Antibody mutations against a Microbacterium DUF3263 protein

The binder, an antibody Fv, covered a compact surface on a DUF3263 domain-containing protein from Microbacterium. This surface ran from a histidine-bearing loop, along a helix with both hydrophobic and acidic side chains, to an arginine and the start of the next helix. All structures and outcomes described here were model predictions, and none came from an experiment.

Target sequence: MAELKAPALLDFEARWGHHTGAKELAIMDDLDMRPARYYQLLTRAARSLDGIAHDPMTCRRVRDETATAA

Starting design: VH: QVQLQQPGAELVKPGASVKLSCKASGYVFLDSGLNWVKQRPGQGLEWIGNIYVLIGLKNYNERFKSKATLTVDTSSSTAYMQLSSLTSDDSAVYYCARMALYETTSHYWGQGTLVTVSA VL: EIVMTQAAPSVPVTPGESVSISCRSSKSLLSSNGGSALYWFLQRPGQSPQLLIYRDKGGASGVPDRFSGSGSGTAFTLRISRVEAEDVGVYYCLQLEERSDTFGAGTKLELK

Computed backbone of the complex, before any changes:
């Protein structure tokens, strides 16, 4: 399966925000991926030049949230 | 074979704290959220909170935000819940559970730990 | 917070009969794919809860097909056909739509 690109991941993240059960279902249903994979890709996208150029506010929130998980 | 191993019982004094463990085996510990649920004798189930280990995200039921603290030790695949300032209202069975929303084979419950708060 | 209501605290049944257990939510649980973030659990005496129905209609692995879920949005029903003695216990609905998950108060299935 082709991976989603950073803009698409960040658009999804901006729509759904903080992780909830509903977001978990939407990741599976709408993106056809497991939540762990989604967050792997999202973390990468939020640190990428393309991602930051696309949605700097969402990237900042994701970086702030994932910095304590590292 | 998925397992969530919990100690069977904890006897604690009022005002003290207790740290309950939940050791996971048989699945990727980081793959989904781990939930904690309280059940007082003869009562229903109350969701306390969960932790999504991969992203370090914790969610708490507002009723339990000042009572419970969720942590993990990834090297031992063990989740912990600390209950503080114990009272008799905290006497209950506490379950840990893997409750993934998207697959039926991802739902597993521990056997629960009976916490008894007694002078 | 979404409040889950199971109006019947208990339902008596004779083995071989069919029964329905109801659950209502204070807000819609409809997901983007048209299903609902509603789950049914059975807790048999002395045991941990067991998943029966996921996403309001899907039978969990190893659960007999005589257990089925129906409903949508805010009103949900668990149907149990040809009740057996092993079905005795407390049935809980659970919503997973918001950050704070919520159980119903439970409905105890009792043999007459």
């Amino acid at each position: 399966m082709a991976e989603l690109k950073a803009p698409a991941l960040l658009d999804f993240e901006a729509r759904w925000g903080h992780h909830t059960g509903a977001k978990e279902l939407a990741i599976m249903d709408d993106l056809d991926m497991r939540p762990a994979r989604y967050y792997q890709l999202l973390t990468r996208a939020a640190r990428s030049l393309d991602g930051i150029a696309h949605d700097p506010m969402t990237c900042r929130r994701v970086r702030d949230e994932t910095a304590t998980a590292a | 074979q998925v397992q969530l191993q919990q100690p069977g019982a904890e006897l604690v004094k009022p005002g003290a704290s207790v740290k309950l463990s939940c050791k996971a085996s048989g699945y990727v510990f980081l793959d989904s959220g781990l939930n904690w649920v309280k059940q007082r004798p003869g009562q229903g189930l109350e969701w306390i909170g969960n932790i999504y280990v991969l992203i370090g995200l914790k969610n708490y039921n507002e009723r339990f935000k000042s009572k419970a603290t969720l942590t993990v030790d990834t090297s031992s695949s063990t989740a912990y819940m600390q209950l503080s300032s114990l009272t008799s209202d905290d006497s209950a069975v506490y379950y840990c559970a893997r409750m993934a929303l998207y697959e039926t084979t991802s739902h597993y419950w521990g056997q629960g730990t009976l916490v008894t708060v007694s002078a | 917070e979404i409040v889950m209501t199971q109006a019947a605290p208990s339902v008596p049944v004779t083995p071989g009969e069919s029964v329905s257990i109801s659950c209502r939510s204070s807000k819609s649980l409809l997901s983007s794919n048209g299903g609902s973030a509603l789950y049914w659990f059975l807790q048999r005496p002395g045991q941990s809860p067991q998943l029966l129905i996921y996403r309001d209609k899907g039978g969990a692995s190893g659960v007999p097909d005589r257990f089925s879920g129906s409903g949508s949005g805010t009103a949900f029903t668990l149907r149990i056909s040809r009740v057996e003695a092993e079905d005795v216990g407390v049935y809980y609905c659970l919503q997973l739509e918001e950050r704070s998950d919520t159980f119903g108060a439970g409905t105890k299935l009792e043999l007459k």

Residues are numbered sequentially along each chain, without an antibody numbering scheme. Binder residues are marked heavy-chain or light-chain, and unmarked residues belong to the target. At the start, heavy-chain CDR-H2 lay against His18, His19, Ala36 and Tyr39, while CDR-H3 covered the helix from Gly21 to Met28 and reached Arg34. The light-chain loops met Asp29, Asp30 and the stretch from His18 to Leu25. Each step was compared with the parent sequence, meaning the best design up to that point.

In step 1, adding heavy-chain D31L+Y52W+I55L was predicted to weaken binding. In the parent sequence, heavy-chain Asp31 formed a salt bridge with Arg34, heavy-chain Tyr52 lay against His19 and hydrogen-bonded to Glu24, and heavy-chain Ile55 rested on Tyr39. The mutant could not be placed reliably on the target. Losing the carboxylate and the hydroxyl may have mattered, but the mutations could not be judged separately.

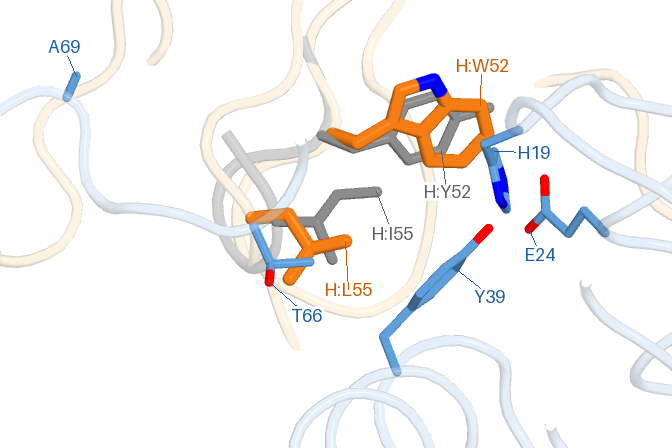
Heavy-chain Y52W+I55L near target His19, Glu24 and Tyr39, with old side chains in gray, new ones in orange and target residues in blue. Only one of the repeated predictions is pictured each time, with dashes for its possible hydrogen bonds; the discussion ignores those that don't recur across predictions.

With heavy-chain I55N+A100K and light-chain R55K in place, the step 2 design was expected to bind worse. Heavy-chain Ala100 had only grazed Glu24, whereas light-chain Arg55 had lain across Leu25 and paired with Asp29. Again no dependable pose emerged. Asparagine offers Tyr39 less hydrophobic surface than isoleucine, and lysine lacks arginine's broad guanidinium group, so either substitution could have contributed.

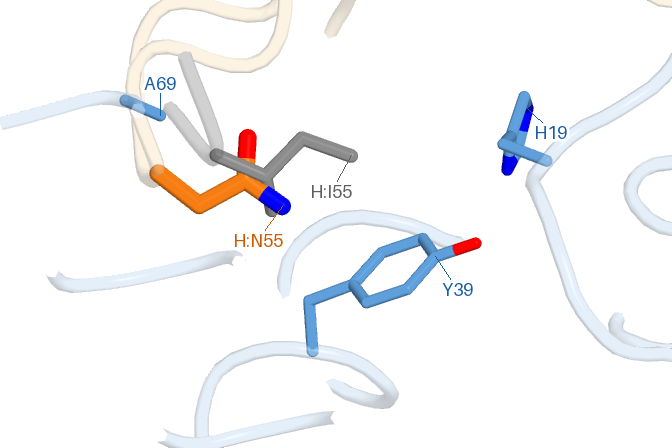
Heavy-chain I55N with target His19, Tyr39 and Ala69.

For heavy-chain L57S+S106A in step 3, predicted binding was higher, and the design became the parent sequence. In CDR-H2, heavy-chain Leu57 had packed against His19, while the serine hydrogen-bonded to His18. The heavy-chain Lys58 backbone also bonded to His18, and heavy-chain Tyr52 reached Thr20 and the Gly21 backbone, although the heavy-chain Asp31 salt bridge was lost. Heavy-chain position 106 had no stable contact before or after, suggesting that the gain came from a closer fit at the histidine loop.

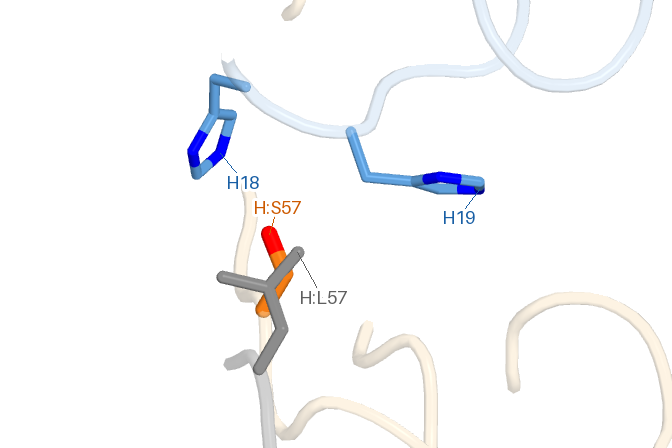
Heavy-chain L57S beside target His18 and His19.

In step 4, heavy-chain Y52P+Y102F and light-chain N33T+Y39A made predicted binding much weaker. Heavy-chain Tyr52 had spanned His19 to Gly21, and heavy-chain Tyr102 had rested on Met28. Light-chain Asn33 and Tyr39 had only brushed Asp29 and Leu25, respectively. No trustworthy complex was obtained. Proline, which removes the aromatic ring and constrains the backbone, was a plausible cause but was not tested alone.

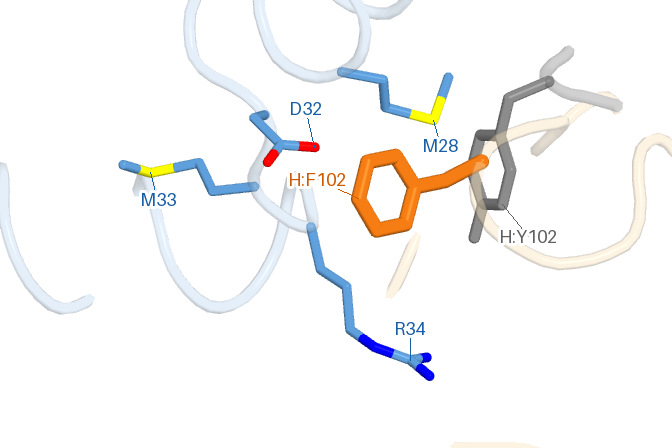
Heavy-chain Y102F with target Met28, Asp32, Met33 and Arg34.

When step 5 introduced heavy-chain E103D and light-chain G35K+L96I, the binder was predicted to bind more strongly, and all three were kept. In CDR-L3, light-chain Ile96 retained the leucine's backbone hydrogen bond with Ala22 and added packing on Gly21 and Leu25. Heavy-chain Asp103 came just within reach of Arg34, and light-chain Lys35, like the glycine, made no lasting contact. The branched isoleucine may have fitted the helix better, though heavy-chain Tyr52 lost its bond to Gly21 and heavy-chain Leu101 its packing on Glu24.

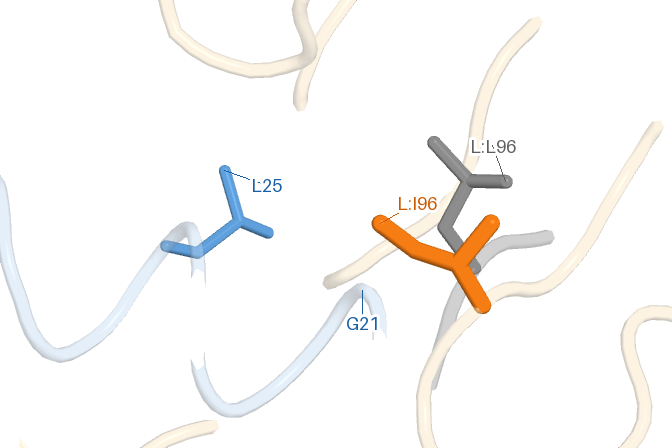
Light-chain L96I against target Gly21 and Leu25.

Adding heavy-chain I55W and light-chain R55F+E97V+R99Q in step 6 was expected to weaken binding greatly. Heavy-chain Ile55 had touched His19 and Tyr39, light-chain Arg55 had held Leu25 and Asp29, and light-chain Arg99 had engaged His18 and Thr20. Light-chain Glu97 had scarcely met Ala22. The new pose was too uncertain to interpret, but phenylalanine cannot form a salt bridge with Asp29, and tryptophan may have crowded the isoleucine's site.

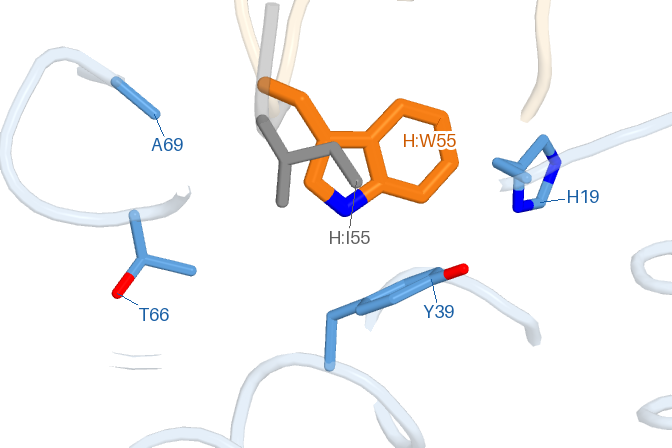
Heavy-chain I55W near target His19 and Tyr39.

With heavy-chain G33T alone in step 7, predicted binding improved, and the mutation was carried forward. The CDR-H1 glycine had made no stable contact, whereas threonine supplied a hydrogen bond to Glu24. Nearby, heavy-chain Asp31 gained hydrogen bonds to Arg34 and Ala36 and packed against the latter. Heavy-chain Tyr102 left Glu24, and light-chain Ile96 lost its backbone bond to Ala22. A small hydroxyl side chain appeared to suit the glutamate, and may also have steadied the loop.

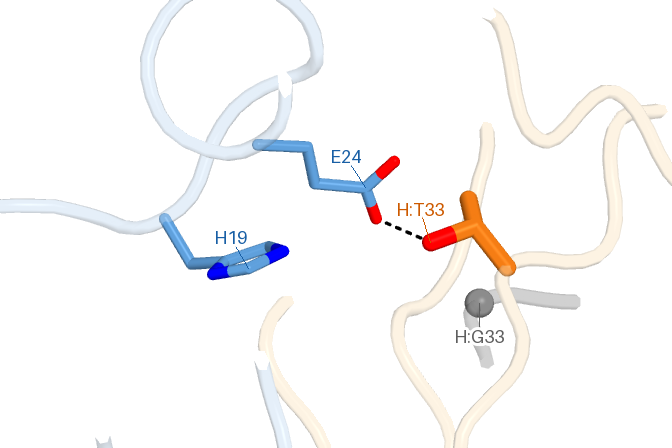
Heavy-chain G33T with target His19 and Glu24.

For light-chain N33K in step 8, predicted binding held about steady, and the parent sequence stayed. The CDR-L1 asparagine had packed against Asp29 and hydrogen-bonded to it. Lysine kept the packing and bonded to the Asp29 backbone, while heavy-chain Asp31 lost its backbone bond to Arg34. The added positive charge formed no salt bridge, which may explain why it brought no benefit beside an acidic patch.

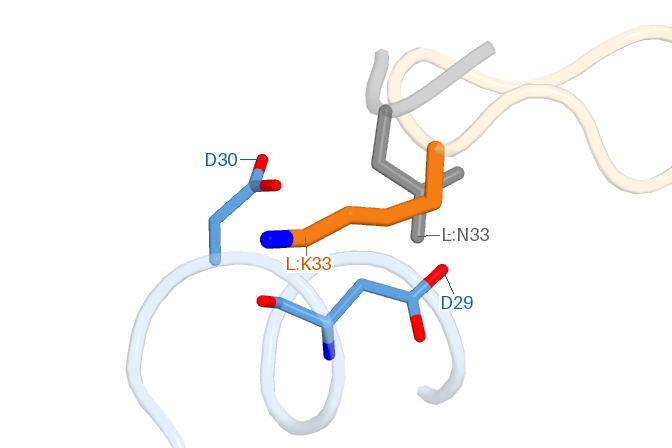
Light-chain N33K beside target Asp29 and Asp30.

In step 9, heavy-chain S57W+L101F and light-chain S32R made modelled binding far weaker. Heavy-chain Trp57 traded the serine's hydrogen bond to His18 for packing on His18, His19 and Glu65. Heavy-chain Phe101 gave up Leu25 for Gly21 and a backbone bond to Glu24, and light-chain Arg32 lost the serine's faint contact with Asp30. Light-chain Ile96 regained its bond to Ala22, but heavy-chain Asp31 lost its bonds to Arg34 and Ala36. The bulkier rings may have shifted the binder out of its fit.

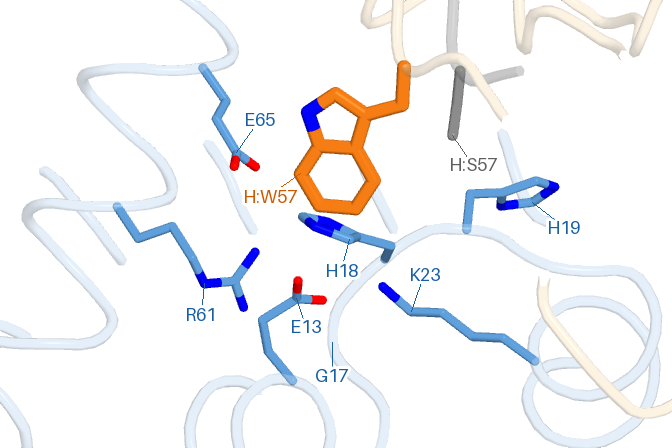
Heavy-chain S57W with target His18, His19 and Glu65.

When heavy-chain Y102K and light-chain S31Y+E97S+R99K were introduced in step 10, the binder was predicted to bind more strongly, giving a new parent sequence. Heavy-chain Lys102 gave up the tyrosine's contacts with Arg34 but stayed on Met28, bonded to its backbone and formed a salt bridge with Asp29. Light-chain Tyr31, where serine had only grazed Asp29, covered Trp16, Ala26 and Asp30 and hydrogen-bonded to Asp30. Light-chain Ser97 remained marginal, and light-chain Lys99 lost the arginine's hold on His18 and Thr20. Heavy-chain Asn59 now packed on Thr20, and light-chain Glu98 on Trp16 and Ala22. Better charge pairing and wider coverage were both plausible reasons, but no mutation was isolated.

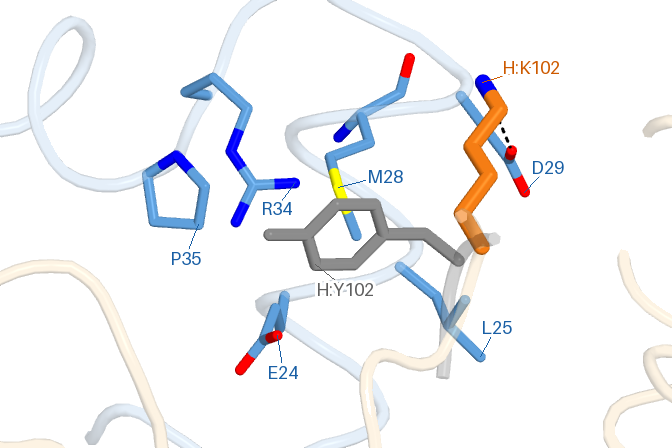
Heavy-chain Y102K with target Met28, Asp29 and Arg34.

Adding light-chain Y31Q+E98N in step 11 made little difference to predicted binding, and neither was kept. Light-chain Gln31 packed on Leu25 in place of the tyrosine's Trp16, Ala26 and Asp30 contacts. Light-chain Asn98 only skimmed Thr20 and Ala22, where glutamate had packed on Trp16 and Ala22. The contacts alone did not explain this tolerance, which suggested that covering Trp16 was optional.

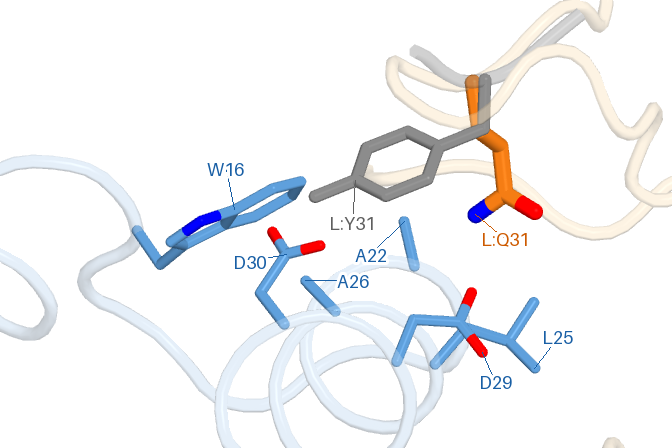
Light-chain Y31Q with target Trp16, Leu25, Ala26 and Asp30.

With heavy-chain N59K and light-chain Y31Q+Y39L+I96V in place, the step 12 design was expected to bind far worse. Heavy-chain Asn59 had hydrogen-bonded to His18 and the His19 backbone and packed on Thr20. Lysine hardly reached the histidines, and the heavy-chain Lys58 bond to His18 also disappeared. Light-chain Gln31 lay on Trp16 and Ala22 without holding Asp30, light-chain Leu39 lost a faint Leu25 contact, and light-chain Val96 stayed on Gly21 while bonding to the Ala22 backbone. Since light-chain Y31Q had been tolerated in step 11, suspicion fell mainly on the disturbed histidine loop.

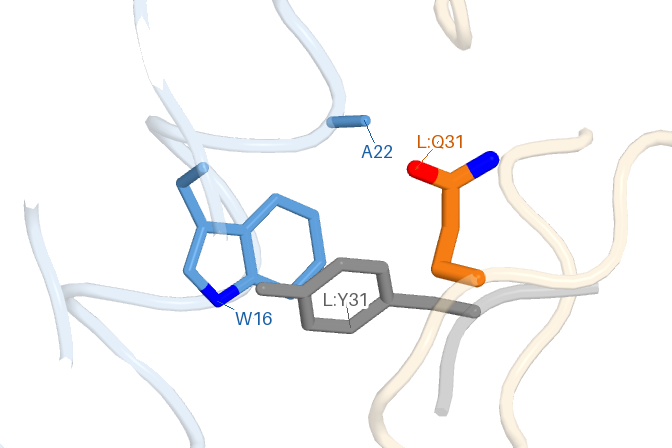
Light-chain Y31Q near target Trp16 and Ala22, with the old binder laid onto the new pose.

For heavy-chain L101M and light-chain Y39S+I96L+E98H in step 13, predicted binding was lower. Heavy-chain Leu101 had packed across Gly21, Glu24 and Leu25, but methionine only brushed Leu25 and Met28. Light-chain Leu96 moved from Gly21 to Leu25, light-chain His98 let go of Trp16 and Ala22, and light-chain Ser39 made no stable contact. Light-chain Tyr31 also left Asp30. Looser packing on the helix may have outweighed new hydrogen bonds from heavy-chain Ser57 and Asp31.

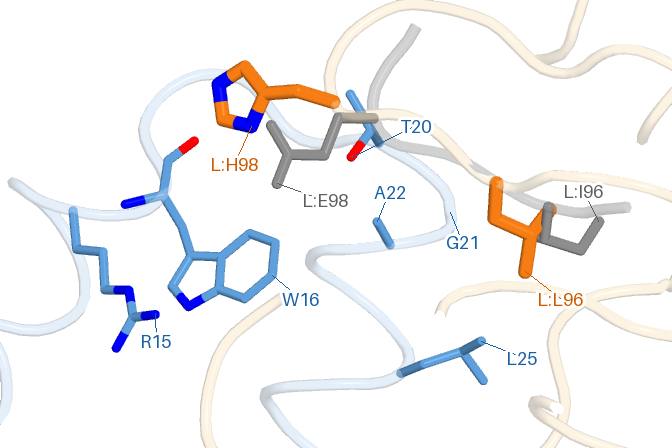
Light-chain I96L+E98H with target Trp16, Thr20, Gly21, Ala22 and Leu25.

In step 14, heavy-chain N59K by itself made predicted binding much weaker. The asparagine's contacts with His18, His19 and Thr20 shrank to a glancing touch on His18, and light-chain Tyr31 lost Asp30. This mutation could therefore have accounted for the decline in step 12. A short amide that both donates and accepts hydrogen bonds apparently fitted this loop in a way that a long, charged side chain could not.

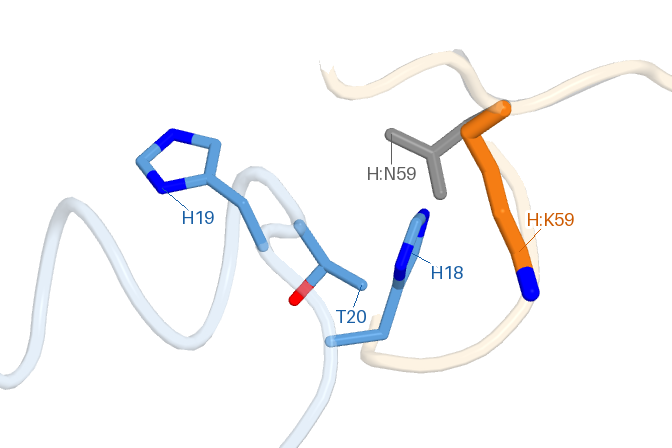
Heavy-chain N59K beside target His18, His19 and Thr20.

When step 15 introduced heavy-chain S57A and light-chain Y39L, the binder was predicted to bind less strongly. Heavy-chain Ala57 grazed the histidines much as serine had, and light-chain Leu39 lost the tyrosine's slight contact with Leu25. Elsewhere, heavy-chain Asn59 left Thr20, heavy-chain Lys102 lost its salt bridge, and light-chain Tyr31 switched its hydrogen bond from Asp30 to Asp29. The local changes explained little, so either original residue may have helped indirectly by positioning the loops.

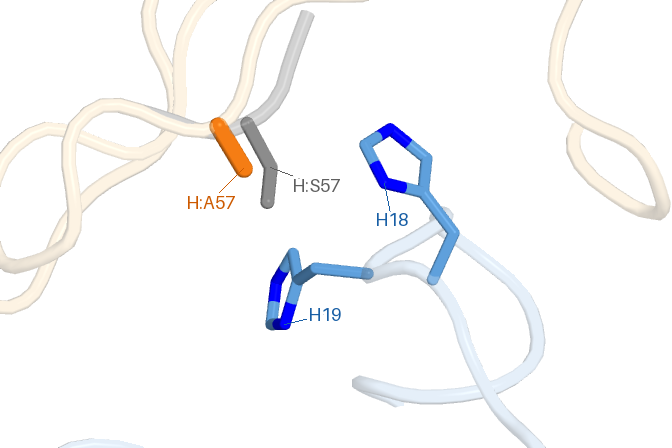
Heavy-chain S57A beside target His18 and His19.

Adding heavy-chain Y52F and light-chain S97L in step 16 was expected to weaken binding. Heavy-chain Phe52 kept the packing on His19, Pro35 and Tyr39 but lost the tyrosine's hydrogen bond to the Ala36 backbone. Light-chain position 97 stayed at the fringe of the interface. The heavy-chain Lys102 salt bridge and heavy-chain Asn59 packing on Thr20 were also lost, while CDR-L1 shifted from Trp16 toward Leu25 and Asp29. The missing hydroxyl was a reasonable explanation, though it was not isolated.

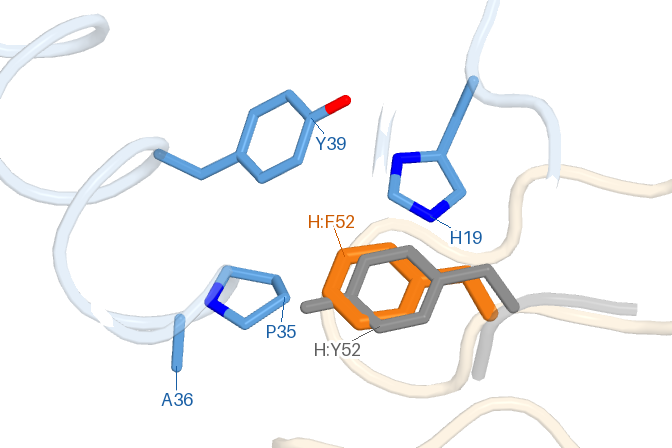
Heavy-chain Y52F with target His19, Pro35, Ala36 and Tyr39.

The best design overall was that of step 10, carrying heavy-chain G33T+L57S+Y102K+E103D+S106A and light-chain S31Y+G35K+L96I+E97S+R99K. It was predicted to bind far better than the starting design, and its interface was modelled with confidence.

Final design: VH: QVQLQQPGAELVKPGASVKLSCKASGYVFLDSTLNWVKQRPGQGLEWIGNIYVLIGSKNYNERFKSKATLTVDTSSSTAYMQLSSLTSDDSAVYYCARMALKDTTAHYWGQGTLVTVSA VL: EIVMTQAAPSVPVTPGESVSISCRSSKSLLYSNGKSALYWFLQRPGQSPQLLIYRDKGGASGVPDRFSGSGSGTAFTLRISRVEAEDVGVYYCLQISEKSDTFGAGTKLELK

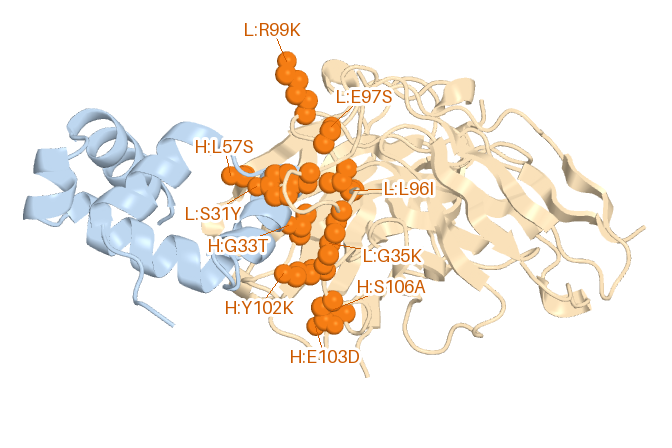
The whole final complex, with the target in pale blue, the binder in pale orange and side chains that differ from the start as orange spheres.

The predictions favored short polar side chains facing the histidine loop and Glu24. The clearest evidence, from single mutations, supported heavy-chain Asn59 against His18 to Thr20 and heavy-chain Thr33 against Glu24. Grouped mutations pointed to serine at heavy-chain 57, tyrosine at heavy-chain 52 among His19, Pro35 and Tyr39, and branched aliphatic residues at heavy-chain 55 on Tyr39 and at heavy-chain 101 and light-chain 96 on the helix around Gly21. The favored charge pairs placed heavy-chain Lys102 and light-chain Arg55 at Asp29, and heavy-chain Asp31 at Arg34. Light-chain positions 31, 33 and 98 tolerated some polar substitutions.

The predictions argued most firmly against lysine at heavy-chain 59. More tentatively, they disfavored tryptophan in CDR-H2 and replacement of heavy-chain Tyr52, Ile55 or Leu101, or of light-chain Tyr39 or Arg55. Positive charge near the acidic patch was not enough by itself, and appeared useful where it could reach a carboxylate.